# Shaping a minibinder for an archaeal single-stranded DNA-binding protein

The surface this binder covers is a set of beta strands, with exposed tryptophans among them and arginine-rich loops nearby. It belongs to a single-stranded DNA-binding protein from Thermoproteota. The binder is a helical miniprotein of 72 residues.

Target sequence: MSESVNIIKISDLKPGMNNVNIRVRVLEAEAPRTINTRRGPRTISEAVVGDETGRTRLTLWGHAAGSLQAGDTVMISGAWTTSYRGQVVLNIGGRGNITRVDDTTLPPEDEIPEETPQVPPDWRPPRRNSGFGGPRRRSYRQRF

Starting binder: EDESSDEEIEAAFMRMLGLSSDQFEGMKDVVEILLREQGLTSVEEIAEELSRRFGADPEVLRIFVEFFLRGQ

Structure prediction before any mutation:
């Protein structure tokens, strides 16, 4: 069997990635909850997922919410990353895909490292238009 | 005013922020969570939190949040 899908490992996650394809074991899965939005109710759930390189949080948005249970082994495609409290976390929305895979493709839970992907301390979001970004006063709370 | 006008404006913000469609939809949901569940009502505070989470330009985010919240 030939695989052409580029599978990312948890330890290689960086902030601001999209179209992430990743194979993970679900270690914890919280119950879904509903938020009210101007476009109607939206469902969200949280999970902890892992592979042989580490673990991180996964937020499931919309139709994906509530679709995972602890012990599941899945391929996630179309995921994207955010930063939260210095960690890189995964997200999957309704345009992403989750497919069950054989649970022998990943180590058992007790062999999954506890390391979480970290946002580099000097990481900065990309700037889009520096032409309008002349000198800016960066007020900071200072004693004066 | 119509929905297509708002969609065009949102597409422009999405491009300026460098976000995919799924990321942008997730960001809008985060705004709703911050506003409705965590009680943040300051455009500045919301934009700063979005910048931390999504890694996008906080000045562009401030303008987007102002636009987004005016629609109620």
């Amino acid at each position: 069997m030939s695989e052409s899908v580029n599978i990312i490992k948890i330890s290689d996650l960086k902030p601001g990635m999209n179209n992430v394809n990743i194979r993970v074991r679900v270690l914890e899965a919280e119950a879904p909850r509903t938020i009210n939005t101007r476009r109607g109710p939206r469902t969200i759930s949280e999970a902890v997922v892992g592979d042989e390189t580490g673990r991180t949080r996964l937020t499931l948005w919309g139709h994906a919410a509530g679709s995972l249970q602890a012990g599941d082994t899945v391929m996630i495609s179309g995921a994207w990353t955010t930063s939260y409290r210095g960690q890189v976390v995964l997200n999957i929305g309704g345009r992403g895909n989750i497919t069950r895979v054989d649970d022998t493709t990943l180590p058992p839970e007790d062999e999954i490292p506890e390391e979480t992907p970290q946002v580099p301390p000097d990481w900065r979001p990309p700037r889009r238009n520096s032409g309008f970004g002349g000198p800016r006063r960066r007020s900071y709370r200072q004693r004066f | 005013e119509d929905e297509s006008s708002d969609e065009e404006i949102e597409a422009a913000f999405m491009r300026m922020l460098g976000l995919s469609s799924d990321q942008f939809e997730g960001m809008k949901d985060v705004v709703e969570i911050l506003l409705r569940e965590q009680g943040l009502t300051s455009v500045e505070e919301i934009a700063e939190e979005l910048s931390r989470r999504f890694g996008a330009d906080p000045e562009v985010l401030r303008i987007f949040v102002e636009f987004f919240l005016r629609g109620q």

Every structure here, and every gain, loss or neutral effect, is a computational estimate rather than a measurement.

At the start, the binder's second helix lies across the target's Ile35, Trp61 and Trp80, while its third helix meets the strand running from Thr82 to Tyr84. Each trial mutates the binder and is compared with the working design, the best version so far.

## Trial 1: p.Ser20Pro

Ser20, in a binder loop, only grazes the target's Asn18. Engineered into the starting design, p.Ser20Pro is predicted to preserve binding. The proline rests against Asn18, and the binder's Asp57 picks up contacts with the target's Arg127 and Arg128. These peripheral additions apparently count for little, and serine stays.

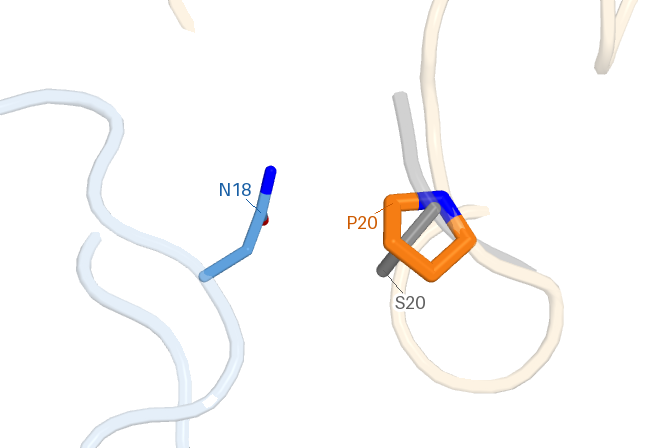
The p.Ser20Pro site with the target's Asn18, showing the old side chain in gray, the new one in orange and the target in blue. Each close-up shows one of several predicted models, with close polar atoms joined by dashes; the discussion ignores those that don't recur across predictions.

## Trial 2: p.Asp29Leu + p.Arg36Gln

Both positions are on the second helix. Asp29 forms salt bridges with the target's Arg39 and Arg42 and lies against Arg42 and Trp61, while Arg36 hydrogen-bonds to the backbone of the target's Asn36. The pair is a predicted gain for binding and enters the working design.

Leu29 gives up the salt bridges but nestles among the target's Ile35, Arg42 and Trp61, and Gln36 keeps the backbone hydrogen bond. Elsewhere, the binder's Ile33 leaves Trp61 and its Phe68 leaves Arg38. Leucine plausibly suits this greasy patch better than a carboxylate, and glutamine removes a positive charge near an arginine-rich loop. Either mutation could be responsible.

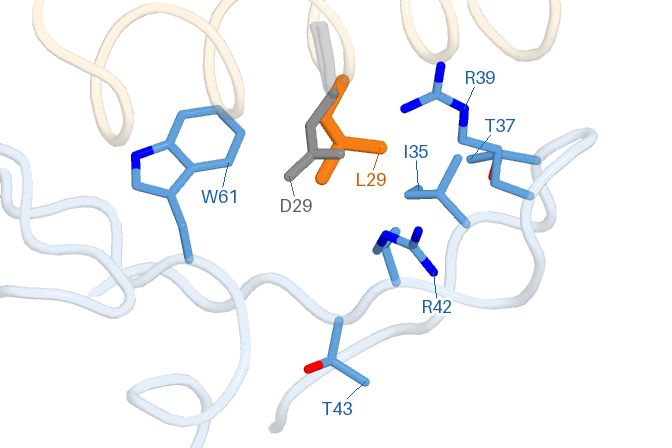
The p.Asp29Leu site with the target's Ile35, Arg39, Arg42 and Trp61.

## Trial 3: p.Arg15Leu + p.Leu29Glu

Arg15, on the first helix, has no lasting contact with the target, whereas Leu29 touches its Ile35, Arg42 and Trp61. Under these mutations, predicted binding is far worse, and both are dropped.

Leu15 reaches the target's Phe132, and Glu29 forms a salt bridge with Arg42 but loses Ile35. The binder also shifts, and its Asp22 loses a hydrogen bond to the target's Arg95 backbone. A charge beside Trp61 may be costly, though the mutation at 15 could also have caused the shift.

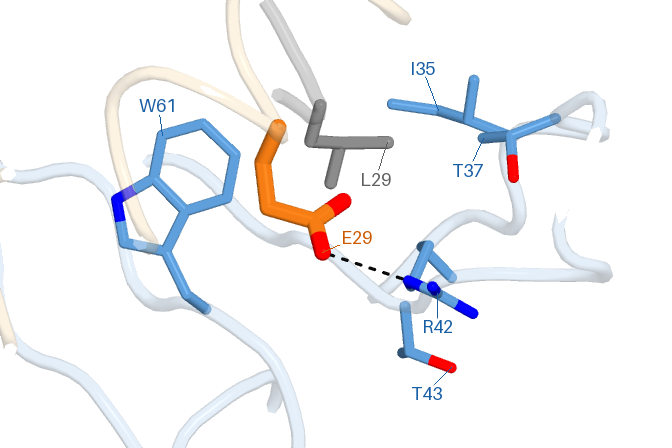
The p.Leu29Glu site with the target's Ile35, Arg42 and Trp61.

## Trial 4: p.Asp22Ser + p.Glu59Ile

Asp22, early in the second helix, sits against the target's Trp80, Gly93 and Arg95 and hydrogen-bonds to the Arg95 backbone. Glu59, on the fourth helix, touches the target's Phe132. Introduced together, the mutations are expected to loosen binding greatly, so neither is kept.

Ser22 only brushes Trp80 and Arg95, Ile59 finds no stable partner, and the binder's Leu29 slips off the target's Ile35. The missing hydrogen bond is a suspect, but this trial alone cannot assign blame.

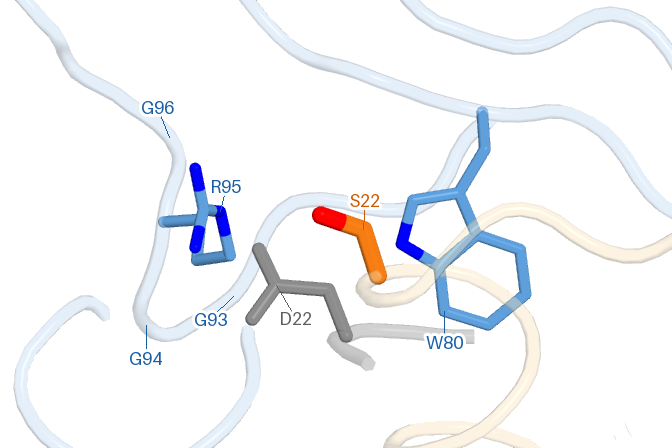
The p.Asp22Ser site with the target's Trp80 and Gly93 to Gly96.

## Trial 5: p.Asp22Ser

Here only Asp22 changes, at its site between the target's Trp80 and the Arg95 loop. The mutation is a large predicted loss for binding and is discarded. Serine touches only Trp80, and the binder moves. This substitution is therefore enough to do the damage, probably because a short, neutral side chain cannot hold the loop as the carboxylate does.

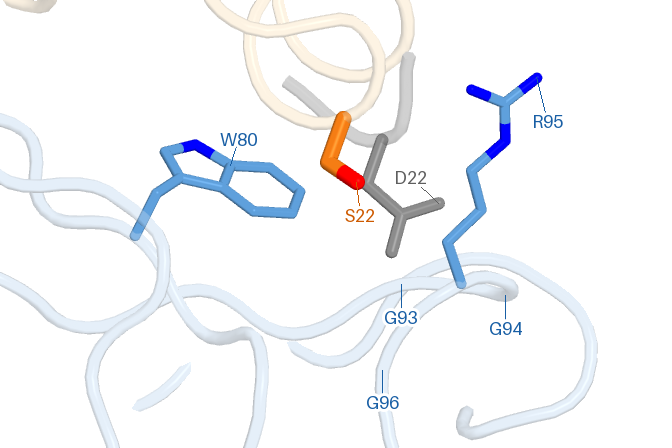
The p.Asp22Ser site with the target's Trp80, Gly93 and Arg95.

## Trial 6: p.Phe54Gln

Phe54, on the third helix, leans on the target's Thr82. With p.Phe54Gln, modelled binding is essentially unaffected. Glutamine only skims Trp80 and Thr82, while the backbone of the binder's Phe68 regains a hydrogen bond to the target's Arg38. The aromatic ring seems dispensable, but the working design retains it.

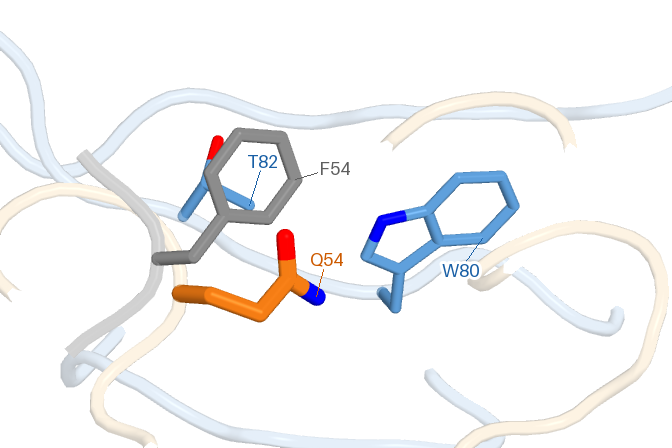
The p.Phe54Gln site with the target's Trp80 and Thr82.

## Trial 7: p.Leu19Pro + p.Leu29Ile

Leu19 is a loop residue with no regular target partner, and Leu29 lies among the target's Ile35, Arg42 and Trp61. Built into the working design, the pair is predicted to preserve binding and is not adopted.

Pro19 stays out of contact. Ile29 keeps leucine's partners and adds the target's Ile44, and new polar contacts appear elsewhere, including a salt bridge from the binder's Glu25 to Arg42. The patch seems to accept either isomer, and the extra contacts bring no evident advantage.

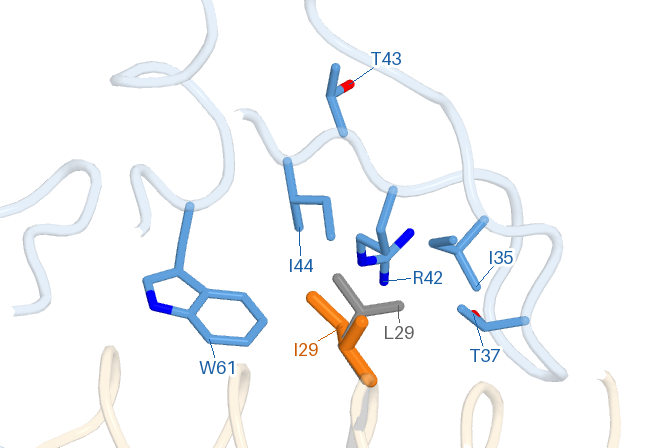
The p.Leu29Ile site with the target's Ile35, Arg42, Ile44 and Trp61.

## Trial 8: p.Pro58Asn

Pro58, on the fourth helix, makes no persistent contact with the target. The mutation is computed to be binding-neutral. Asparagine finds no partner either, which probably explains the indifference, and proline remains.

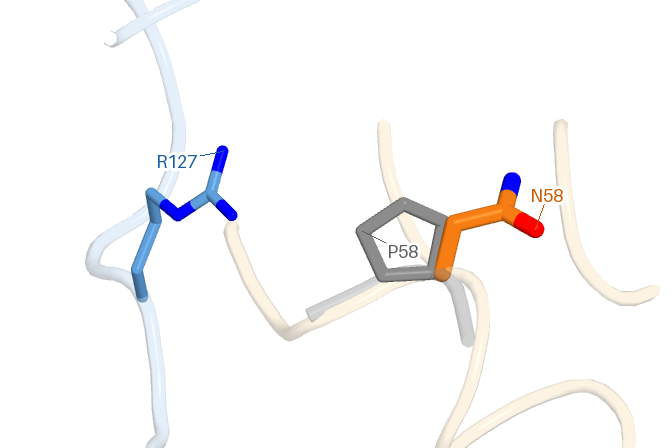
The p.Pro58Asn site with the target's Arg127.

## Trial 9: p.Glu59Asp

The binder's Glu59 rests on Phe132, in the target's C-terminal tail. Under p.Glu59Asp, predicted binding is about the same, so glutamate stays. Aspartate trades that contact for salt bridges with the target's Arg127 and Arg136. Exposed charge pairs on a presumably flexible tail may offer little over contact with water.

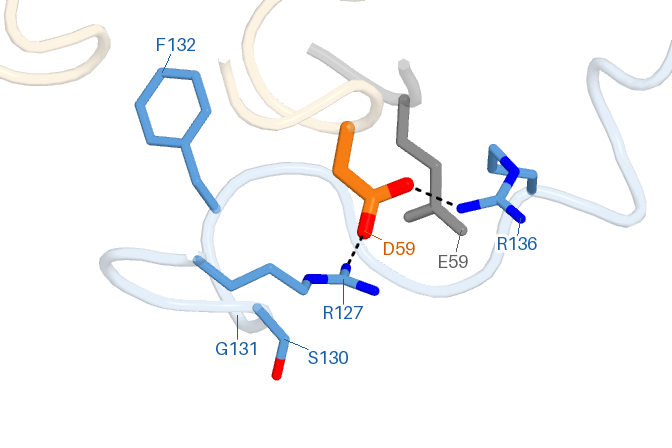
The p.Glu59Asp site with the target's Arg127, Phe132 and Arg136.

## Trial 10: p.Leu19Phe + p.Asp22Glu

Leu19 has no consistent target contact, while Asp22 engages the target's Trp80, Gly93 and Arg95. Together the mutations are predicted to loosen binding, and they are set aside.

Phe19 finds no partner, Glu22 keeps only Trp80, and the binder shifts. Glutamate has the same charge as aspartate but may be too long to make its backbone hydrogen bond. A contribution from Phe19 cannot be excluded.

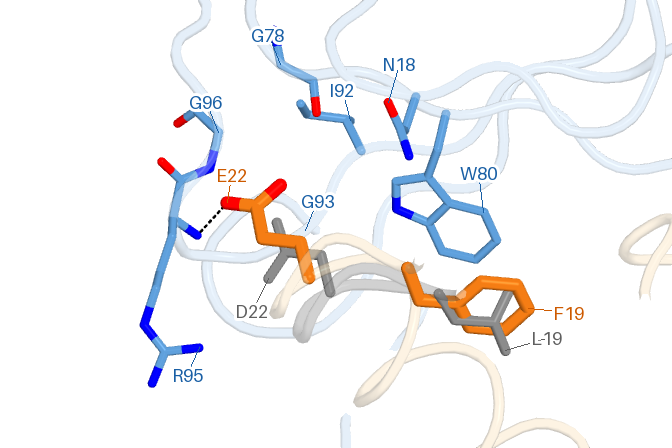
The p.Leu19Phe + p.Asp22Glu sites with the target's Asn18, Trp80, Gly93 and Arg95.

## Trial 11: p.Val30Met

Val30, midway along the second helix, touches the target's Trp61. The mutation is a predicted gain for binding and joins the working design. Met30 has the same partner, so the contacts alone do not explain the gain. Its longer, flexible side chain may fit the indole ring more closely, and methionine generally favors a helix more than valine does.

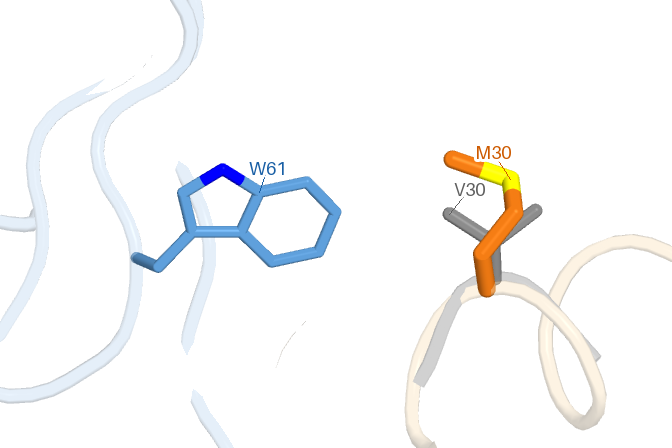
The p.Val30Met site with the target's Trp61.

## Trial 12: p.Ser51Glu + p.Val60Ile

Ser51, on the third helix, just brushes the target's Pro125, and Val60, on the fourth, has no settled target contact. With this pair, computed binding is worse, and neither is carried forward. Glu51 makes fuller contact with Pro125, while Ile60 stays off the interface. Nothing in these contacts accounts for the loss or singles out one mutation.

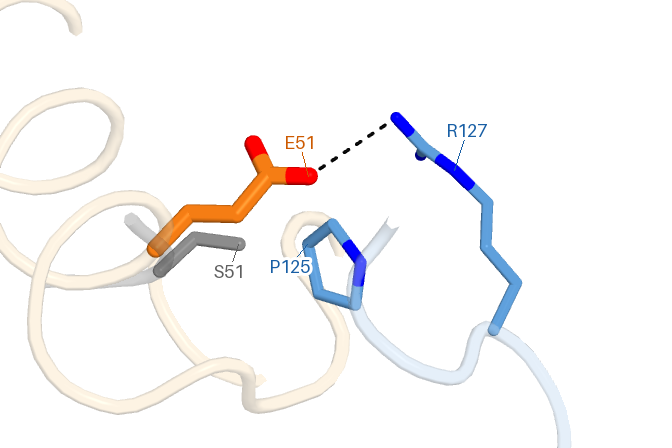
The p.Ser51Glu site with the target's Pro125 and Arg127.

## Trial 13: p.Gln72Tyr

Gln72, the binder's C-terminal residue, lies against the target's Arg38. Placed in the working design, p.Gln72Tyr is expected to preserve binding and is not retained.

Tyrosine makes no lasting contact. The target's Arg39 also loses a salt bridge with the binder's Glu10, along with an unfavorable closeness to the binder's Lys28. These effects may cancel, or each may simply be small.

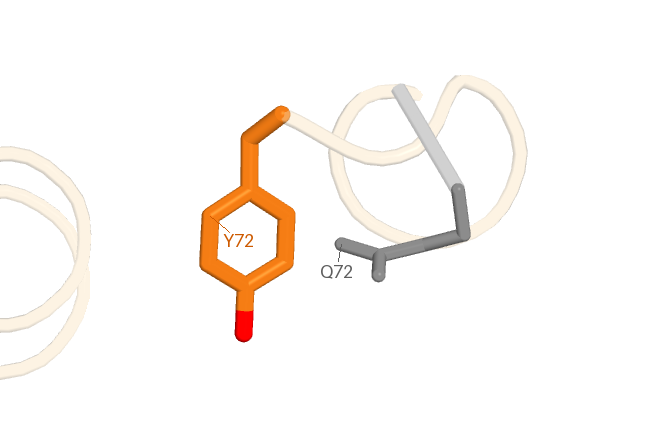
The p.Gln72Tyr site, with the old binder laid onto the new pose and no target residue near enough to draw.

## Trial 14: p.Asp6Lys

Asp6, on the first helix, does not reliably touch the target. The charge reversal is binding-neutral in the prediction, and aspartate stays. Lysine makes no stable contact either, so the position is probably too remote from the target's arginines for its charge to matter much.

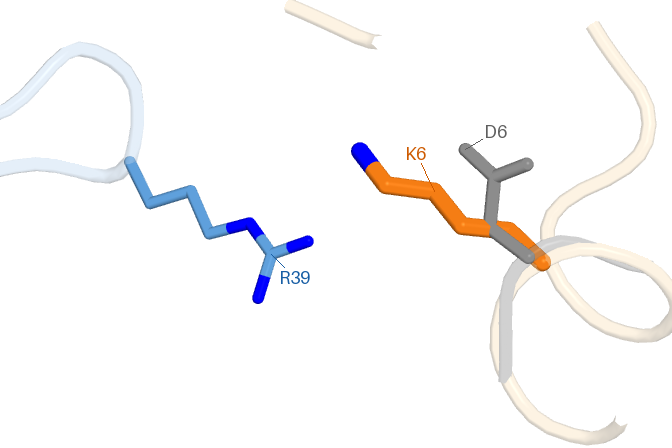
The p.Asp6Lys site with the target's Arg39, the old binder laid onto the new pose.

## Trial 15: p.Asp22Leu

Asp22 still lies against the target's Trp80 and Gly93 and hydrogen-bonds to the Arg95 backbone. Under p.Asp22Leu, predicted binding is far worse, so the mutation is dropped. Leucine keeps only Trp80. It has a branched shape like aspartate's but no side-chain oxygen to accept a hydrogen bond. Serine, glutamate and leucine all lose hold of the loop, suggesting that both reach and polarity matter here.

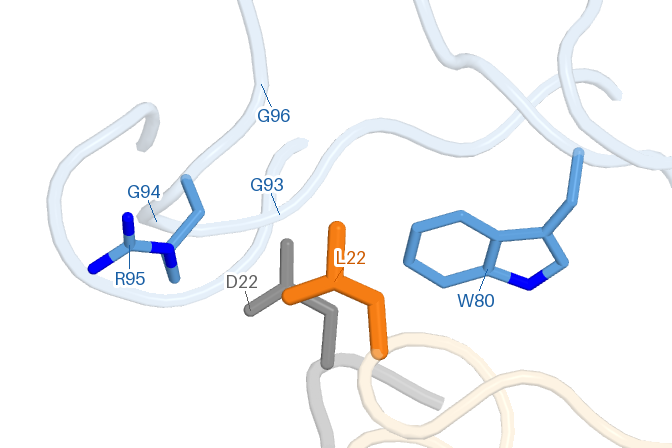
The p.Asp22Leu site with the target's Trp80, Gly93 and Arg95.

## Trial 16: p.Gly26Ala

Gly26, on the second helix, makes only glancing contact with the target's Trp61. Engineered into the working design, p.Gly26Ala is predicted to tighten binding, and it is kept. The new methyl group touches both Trp61 and Trp80. It probably fills a small gap between them, and replacing glycine should also steady the helix.

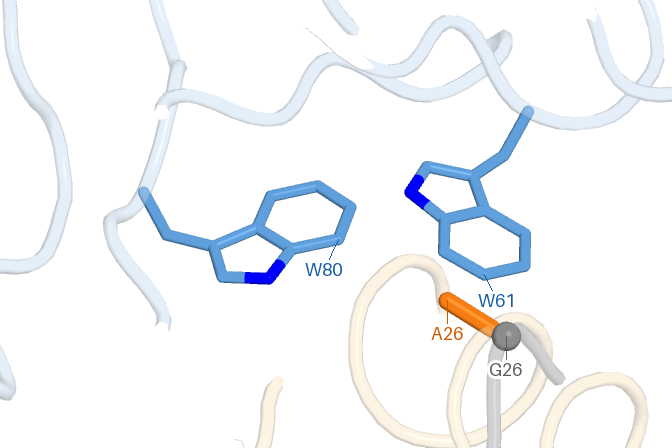
The p.Gly26Ala site with the target's Trp61 and Trp80.

## Trial 17: p.Gln23Arg + p.Arg53Met

Gln23, on the second helix, hydrogen-bonds to the target's Asn18 and touches Trp80. Arg53, on the third, makes a backbone-to-backbone hydrogen bond with the target's Ser83 and lies against Tyr84. The pair is a predicted loss for binding and is discarded.

Arg23 keeps glutamine's contacts and presses closer to Asn18. Met53 preserves the backbone bond but loses Tyr84. The cost could come from giving up an arginine–aromatic contact, from placing a positive charge at 23, or from both.

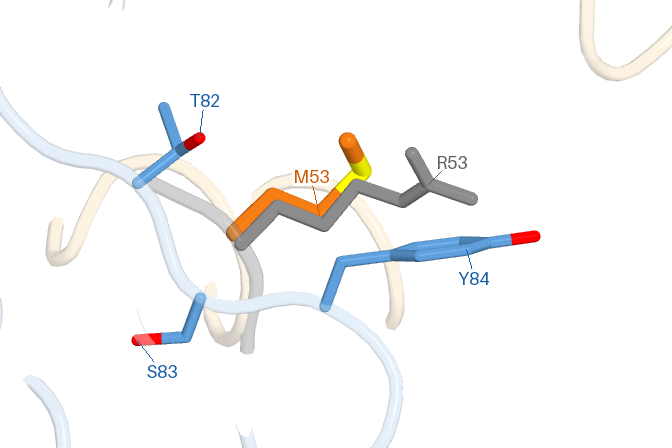
The p.Arg53Met site with the target's Thr82, Ser83 and Tyr84.

## Trial 18: p.Leu29Thr

The binder's Leu29 contacts the target's Ile35, Arg42 and Trp61. With p.Leu29Thr, modelled binding is largely unaffected, and leucine stays. Threonine loses Arg42 but still reaches Ile35 and Trp61. Covering those two with an uncharged side chain may matter more than bulk does.

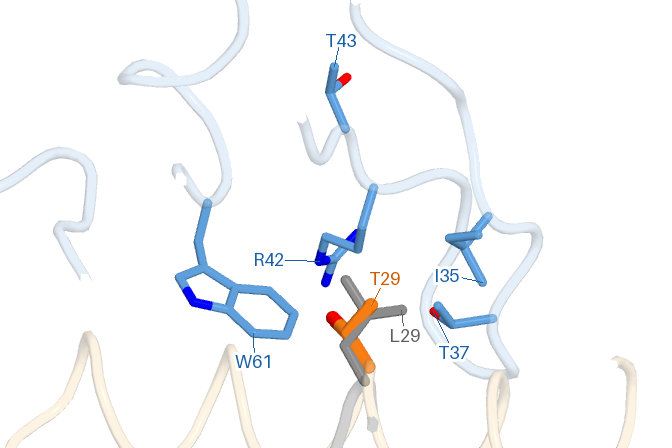
The p.Leu29Thr site with the target's Ile35, Arg42 and Trp61.

## The best design

The best design carries p.Gly26Ala + p.Asp29Leu + p.Val30Met + p.Arg36Gln, all on the second helix. Its predicted binding is far better than that of the starting design, and its interface is modelled with confidence.

Final binder: EDESSDEEIEAAFMRMLGLSSDQFEAMKLMVEILLQEQGLTSVEEIAEELSRRFGADPEVLRIFVEFFLRGQ

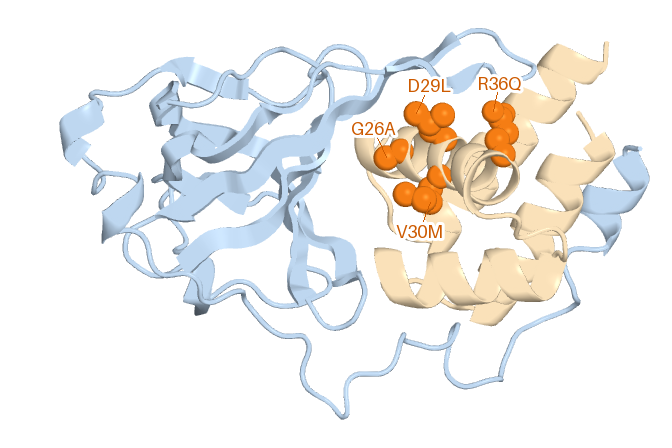
The final complex, with the target in pale blue, the binder in pale orange and the side chains that differ from the start as orange spheres.

## What this target wants

The predictions favor a helix that presents a compact, nonpolar face to the target's Ile35, Trp61 and Trp80. On the binder, that means alanine at 26 between the tryptophans, methionine at 30 against Trp61, and an uncharged residue at 29, where leucine, isoleucine and threonine fare similarly. Ile33 extends this face over the target's Ile35.

They also favor a precise polar anchor. The binder's Asp22 holds the target's Arg95 backbone, and every design that replaces it is predicted to bind worse. At the other end of the helix, the binder's Gln36 keeps a hydrogen bond to the target's Asn36 backbone. The binder's Gln23 and Arg53 are worth retaining too, although they are tested only together.

The main things to avoid are replacing Asp22 and, less certainly, putting an acid at 29, even though it can pair with the target's Arg42. Despite the target's many arginines, added salt bridges bring no clear predicted gain in these trials, and neither do mutations at the binder's margins. The predictions reward a close fit over the tryptophans with the aspartate anchor left in place.